# A nanobody against a Morganellaceae TonB family protein

## The starting design and its footprint

The starting design was a nanobody modelled against a TonB family protein from Morganellaceae. All structures and effects on binding described here were computed, not measured, and may be mistaken. Residues are numbered sequentially along each chain, not by an antibody scheme.

Target sequence: MKAEEQESEKSRSSAAPTTSSAKANNVTARTAASYESNSDAIADAKAVWQAEVTGHLNRYKKYPDDAQRRKRTGRPMVKFTVNQLGAVLDSELTRRSGTNSLDREARMVLERSQPLPKPPDVILTHGRITVELPIDFYLSQ

Starting nanobody: DVQLQESGGGLVQAGGSLRLSCAASGSLSSAFVVGWWRQAPGKEREFVARILDDGITTLADSVKGRFTISIDSAENTLALQMNRLKPEDTAVYYCFAASDRRYWGQGTQVTVSS

Folding the sequences together gives this model.
Amino acid sequence: MKAEEQESEKSRSSAAPTTSSAKANNVTARTAASYESNSDAIADAKAVWQAEVTGHLNRYKKYPDDAQRRKRTGRPMVKFTVNQLGAVLDSELTRRSGTNSLDREARMVLERSQPLPKPPDVILTHGRITVELPIDFYLSQ
Amino acid sequence: DVQLQESGGGLVQAGGSLRLSCAASGSLSSAFVVGWWRQAPGKEREFVARILDDGITTLADSVKGRFTISIDSAENTLALQMNRLKPEDTAVYYCFAASDRRYWGQGTQVTVSS
Repeated sequence: MKAEEQESEKSRSSAAPTTSSAKANNVTARTAASYESNSDAIADAKAVWQAEVTGHLNRYKKYPDDAQRRKRTGRPMVKFTVNQLGAVLDSELTRRSGTNSLDREARMVLERSQPLPKPPDVILTHGRITVELPIDFYLSQ
Repeated sequence: DVQLQESGGGLVQAGGSLRLSCAASGSLSSAFVVGWWRQAPGKEREFVARILDDGITTLADSVKGRFTISIDSAENTLALQMNRLKPEDTAVYYCFAASDRRYWGQGTQVTVSS
């Protein structure tokens, strides 16, 4: 009867088909409930859009040269607001990576990649949605 | 700290052209991104065009082939050449730069009459 059930509920894939790994949000805990209610269907639409955004950001993300040379990695978190057209209205860094250049890139990739994928209307509140996502910096090898 | 000031807006007939300029107090080539956004009455602010620090430009689909974005490093100005203007291009146009933070101009009105 132990926490094994919590781990076995990880029948999730928050990622859209992309070449980057994106598993920042704990979408798994919501997956089973999402198929049973209208609020869960909205949560599904949000998760699909967030995966699409994550893939989009990964295509524009640039590994800072100083961080790459020093083999710095990290997962800064950014919180940002998007309108129905995919415009980023504001953003903030909500978790530092421990490396300033990675943190700076996490904020700048949002500006570089605009417009973002348009959020579906069902997840908007007054034409806006605010989300918090990691920007992953990993090195192969 | 960067201050941005737009100029060149005005009234133009459909099919006409305007050139917007944005003068900056700091070097535009040192920003990660510079660009133009617009906001029509009753609508959300929308992306128009940007230039990244590696020189790559991007234009919104609605203005591709009609608008051109450029930087004049000697004058430290960002320009937006707008050709074949349509009434739907009517908006306040904002200059934008991002480096350590976002900087916005006060906007310049563009009105396209039919």

The nanobody lay across a target helix bearing M108, E111 and R112. F32 of CDR1 rested on M108, while V33 of CDR1 and A98 of CDR3 met E111. R102, also in CDR3, paired with E111 and reached the target backbone at V88 and L89.

In CDR2, R50 and L52 lay by the end of the helix, and D53 and D54 faced the target's loop residue K62. From the framework, W37 touched A87 and Q114, F47 covered P115, and E44 lay against N83 and formed a salt bridge with R128.

Each step mutated the parent sequence, meaning the best design up to that point, and was compared with it. All mutations were in the nanobody.

## The K62 loop and the helix

Step 1 was D53S+D100S. D53 had formed a salt bridge with the target's K62, whereas D100 in CDR3 had no stable partner. Predicted affinity fell, and the variant could not be placed with confidence. Serine cannot supply the charge that complements lysine, though neither mutation was tested alone.

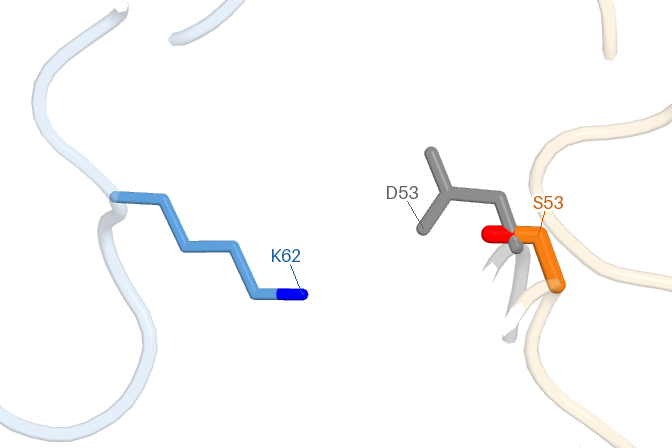
D53S near target K62, with the old side chain in gray, the new one in orange and target residues in blue. The close-ups each come from a single predicted structure, whose polar contacts are dashed; the text goes by what most predictions agree on, which may be fewer bonds.

Step 2, L52G+R102L, changed a leucine that lay against the target's R112 and the arginine that held E111 and the V88 and L89 backbone. The modelled interface deteriorated, leaving no reliable pose. Glycine offers no side chain for packing and leucine has no polar group, so either loss could have mattered.

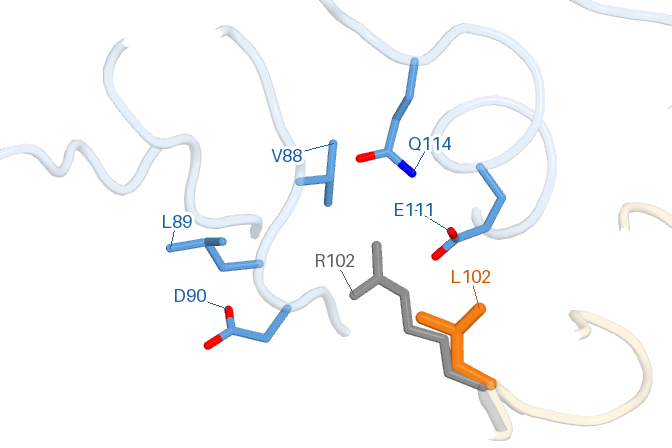
R102L, overlaid on the parent's pose, near target V88, L89 and E111.

In step 3, V33L lengthened the CDR1 side chain that rested on the target's E111. This was predicted to be damaging, and the binding orientation became uncertain. Leucine is as nonpolar as valine, which suggested a problem of fit in this background.

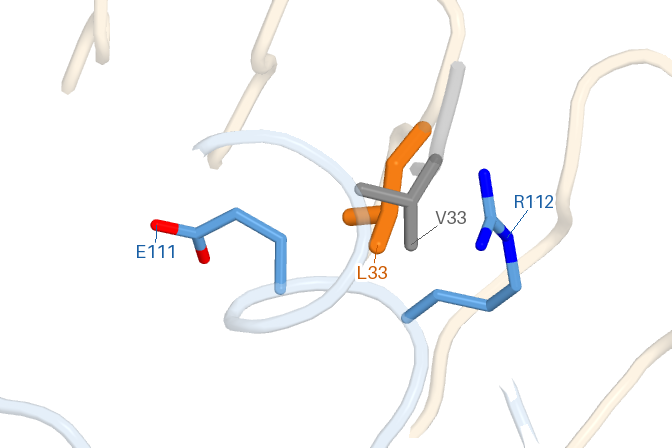
V33L beside target E111 and R112.

## The backbone contacts and their neighbors

Step 4 combined R50D+R102K. R50 had hydrogen-bonded to the target backbone at R112 and Q114, and R102 had linked E111 with V88 and L89. The pair was predicted to destabilize the complex, and no dependable pose emerged. Backbone carbonyls at a helix end suit a positive hydrogen-bond donor, so aspartate was plausibly a poor match, although the lysine may also have contributed.

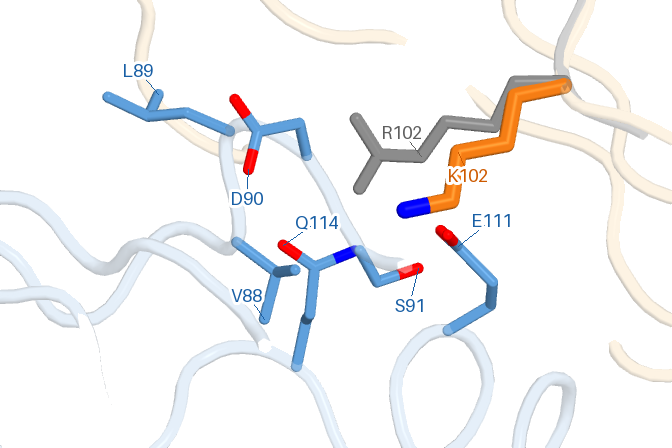
R102K, superimposed on the parent's pose, near target V88, L89 and E111.

R50A+D54E, in step 5, altered the same CDR2 backbone contact along with an aspartate paired with the target's K62. Predicted affinity decreased, with no clear placement of the nanobody. Alanine cannot replace arginine's hydrogen bonds and glutamate moves the charge outward, but their effects were not separable here.

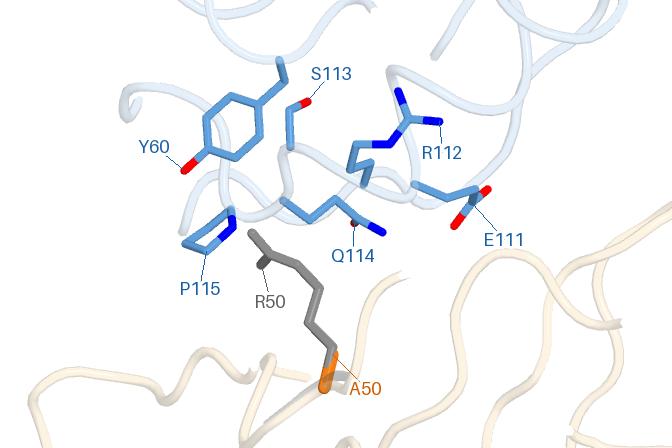
R50A, laid onto the parent's pose, near target R112, Q114 and P115.

Step 6 made two CDR3 mutations, F96T+R102H. F96 had only grazed the target's E111, while R102 had packed and formed a salt bridge there. The modelled interface deteriorated and its geometry was unresolved. Histidine is shorter than arginine and mostly neutral, so it probably could not span E111 and the nearby backbone; losing the F96 ring may have added to the cost.

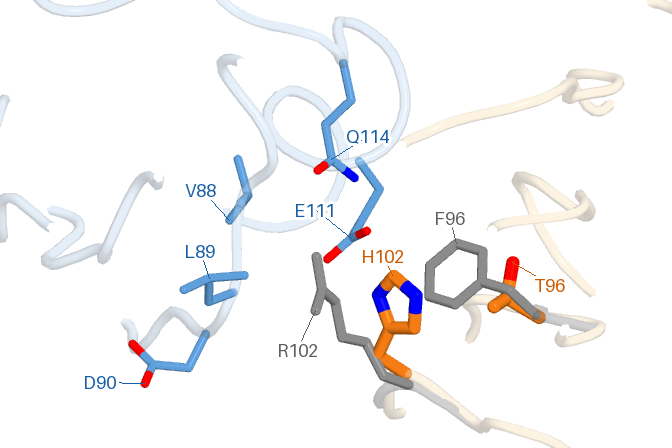
F96T+R102H, overlaid on the parent's pose, near target V88, L89 and E111.

Step 7 tested D54E alone, at the salt bridge with the target's K62. Predicted affinity fell, and no trustworthy pose was found. Because the charge was preserved, the position appeared to depend on aspartate's shorter reach or its effect on the shape of CDR2.

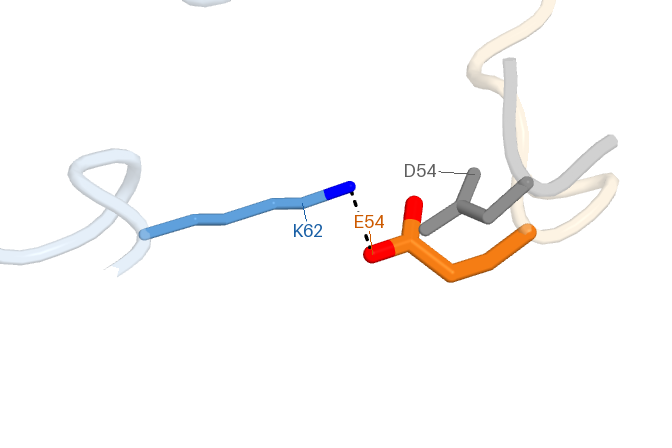
D54E beside target K62.

In step 8, D53S+R102V replaced partners of the target's K62 and E111, respectively. The combination was predicted to be damaging and left the docking ambiguous. Both new residues are short and uncharged, so lost charge pairing was a likely cause, with the share of each unknown.

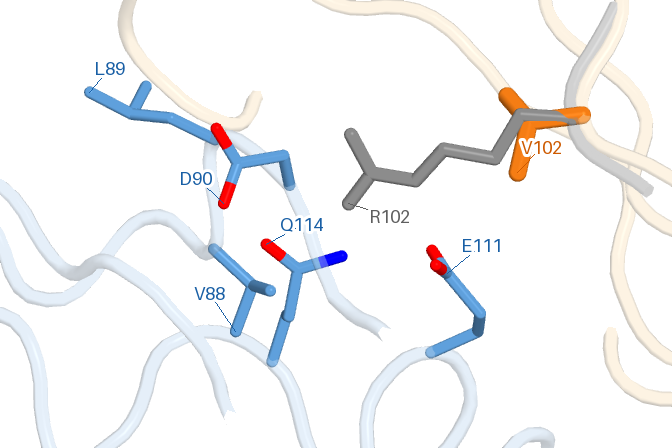
R102V, superimposed on the parent's pose, near target V88, L89 and E111.

Step 9 isolated R102K, at the residue joining the target's E111 to the V88 and L89 backbone. It was predicted to destabilize the complex, again without a settled pose. Positive charge alone was apparently insufficient: arginine's broad guanidinium group can donate hydrogen bonds to an acid and a backbone at once, which lysine's single amine does less readily.

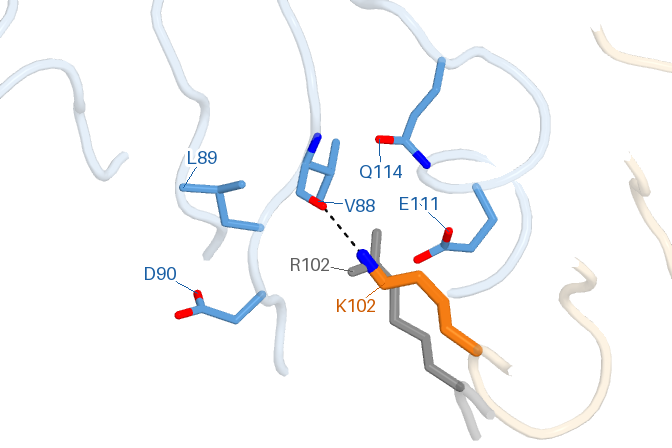
R102K near target V88, L89 and E111.

## The helix face around M108 and E111

Step 10, V33L+A98Y, enlarged two side chains that both touched the target's E111. Predicted affinity rose sharply, and this became the parent sequence. L33 stayed on E111, while Y98 covered both E111 and M108; the salt bridge from D53 to K62 disappeared. Since V33L alone had been unfavorable, the tyrosine made the difference in this background, probably by laying its ring across methionine and the nonpolar stem of glutamate.

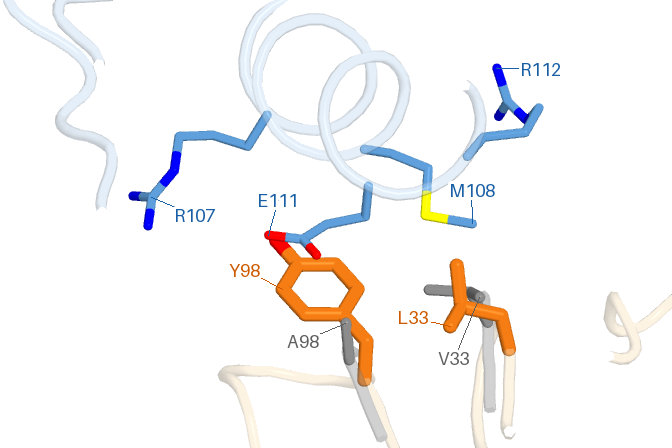
V33L+A98Y beside target R107, M108, E111 and R112.

In step 11, R50S+Y98A changed the arginine on the target's R112 and Q114 backbone and the tyrosine on M108 and E111. The modelled interface deteriorated severely, and no convincing pose remained. The small replacements presumably gave up both hydrogen bonding and helix coverage.

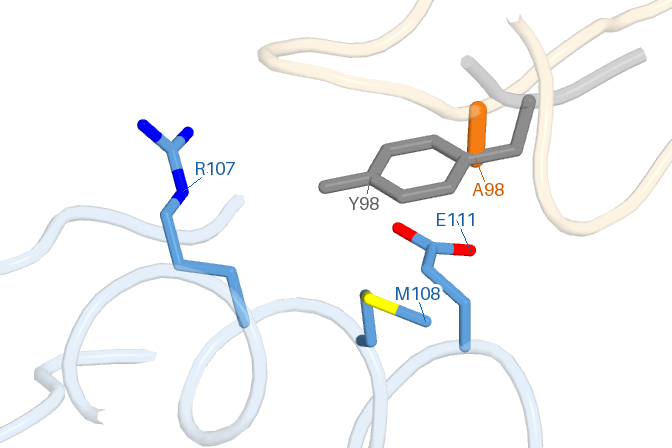
Y98A beside target R107, M108 and E111.

Step 12 introduced A31F in CDR1, where alanine had made no lasting contact with the target. The mutation was predicted to be advantageous and joined the parent sequence. F31 made no lasting contact either, so the contacts did not explain the gain.

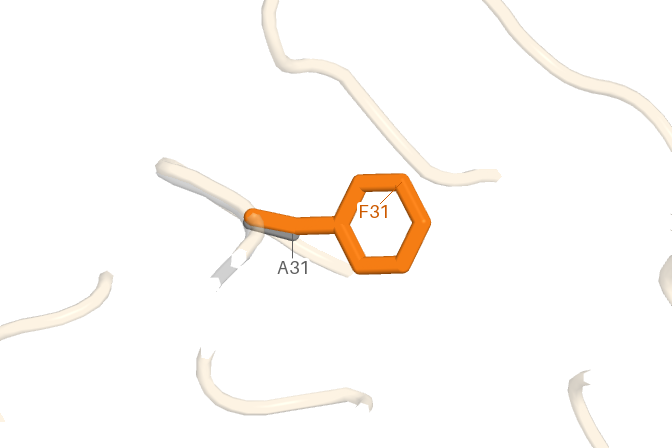
A31F, with no target residue close enough to be drawn.

## CDR2 and CDR3 on either side of the helix

Step 13 was Y98R+R102G. Y98 had covered the target's M108 and E111, and R102 still held E111 and the V88 backbone. Predicted affinity decreased steeply, and the nanobody's position became uncertain. An arginine at 98 did not make up for the combined changes, perhaps because it neither packed like the ring nor reached V88.

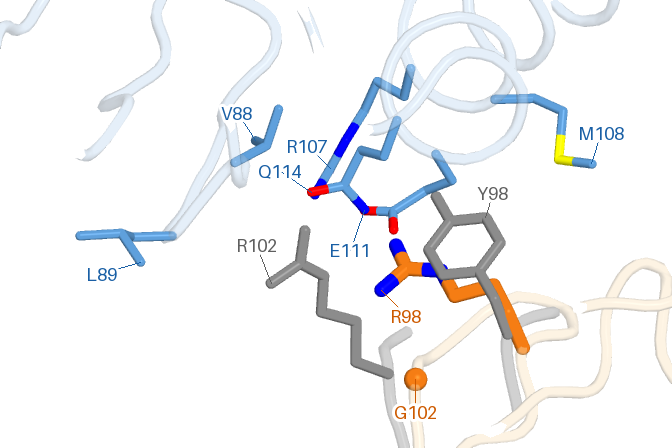
Y98R+R102G, laid onto the parent's pose, near target V88, M108 and E111.

Step 14, D54E+R102A, changed one residue paired with the target's K62 and another engaged with E111 and V88. It was predicted to destabilize the complex greatly and yielded no credible pose. Both positions had been sensitive to single mutations earlier, so both may have contributed.

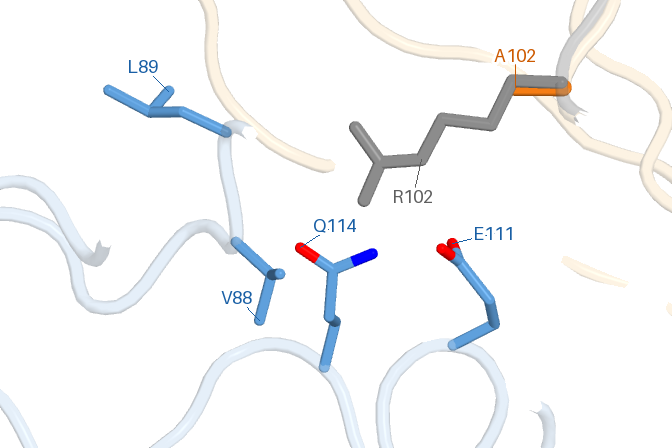
R102A, overlaid on the parent's pose, near target V88, L89 and E111.

In step 15, F32A+L52D replaced the ring on the target's M108 and the leucine on R112. The modelled interface improved, and both mutations entered the parent sequence. A32 still touched M108, and L33 now reached M108 and R112 as well as E111. D52 formed a salt bridge with K62, and D53 regained its own. The smaller residue at 32 may have let L33 settle against the helix while the added acid complemented the lysine, but neither mutation could be credited alone.

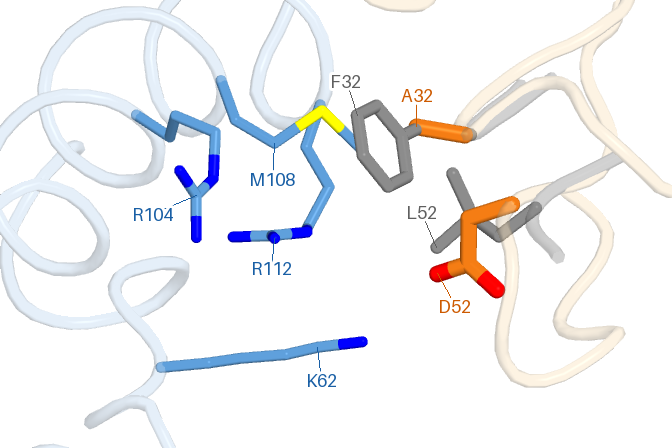
F32A+L52D near target K62, M108 and R112.

Step 16, D52E+R102T, lengthened the aspartate paired with the target's K62 and shortened the residue holding E111 and V88. Predicted affinity fell markedly. E52 formed salt bridges with K62 and R112 and packed against the latter, while framework E44 gained contacts with N83 and Q84. However, T102 kept only a hydrogen bond to E111, L33 left M108, and D53 lost K62. The new contacts seemingly could not offset these losses, among which the arginine was a likely major part.

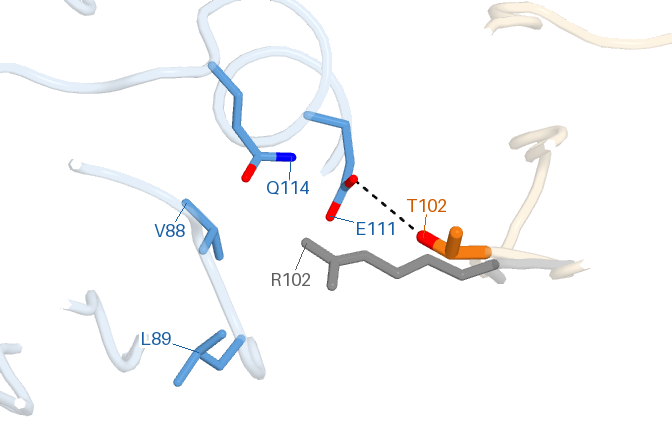
R102T near target V88, L89 and E111.

## The resulting complex

The best design overall came from step 15 and carried A31F+F32A+V33L+L52D+A98Y. Its predicted affinity was far above that of the starting design, and its interface was modelled with confidence.

Final nanobody: DVQLQESGGGLVQAGGSLRLSCAASGSLSSFALVGWWRQAPGKEREFVARIDDDGITTLADSVKGRFTISIDSAENTLALQMNRLKPEDTAVYYCFAYSDRRYWGQGTQVTVSS

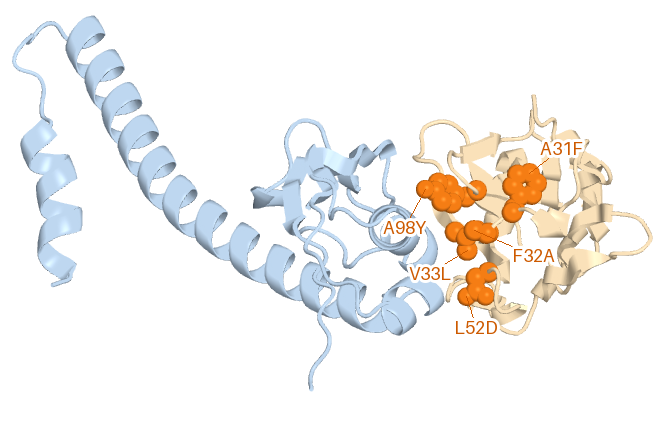
The whole final complex, with the target in pale blue, the nanobody in pale orange and side chains that differ from the start as orange spheres.

## What the target wants from a binder

The predictions favored broad packing over the target's M108, E111 and R112, supplied by binder Y98 together with L33. Alanine sufficed at 32 alongside D52, and phenylalanine helped at 31 for no evident reason.

Around that patch, the models favored arginine at binder position 102 for E111 and the V88 backbone, and aspartates at 52, 53 and 54 facing K62. R50 served the R112 and Q114 backbone, although it was only ever mutated in combination. Framework W37, F47 and E44 kept their contacts with A87 and Q114, P115, and R128, respectively, and were never varied.

The predictions argued against replacing R102, even with lysine, against lengthening D54 to glutamate, and against introducing L33 without Y98. Matching charge was not enough at 54 or 102, where side-chain length and shape also appeared to matter.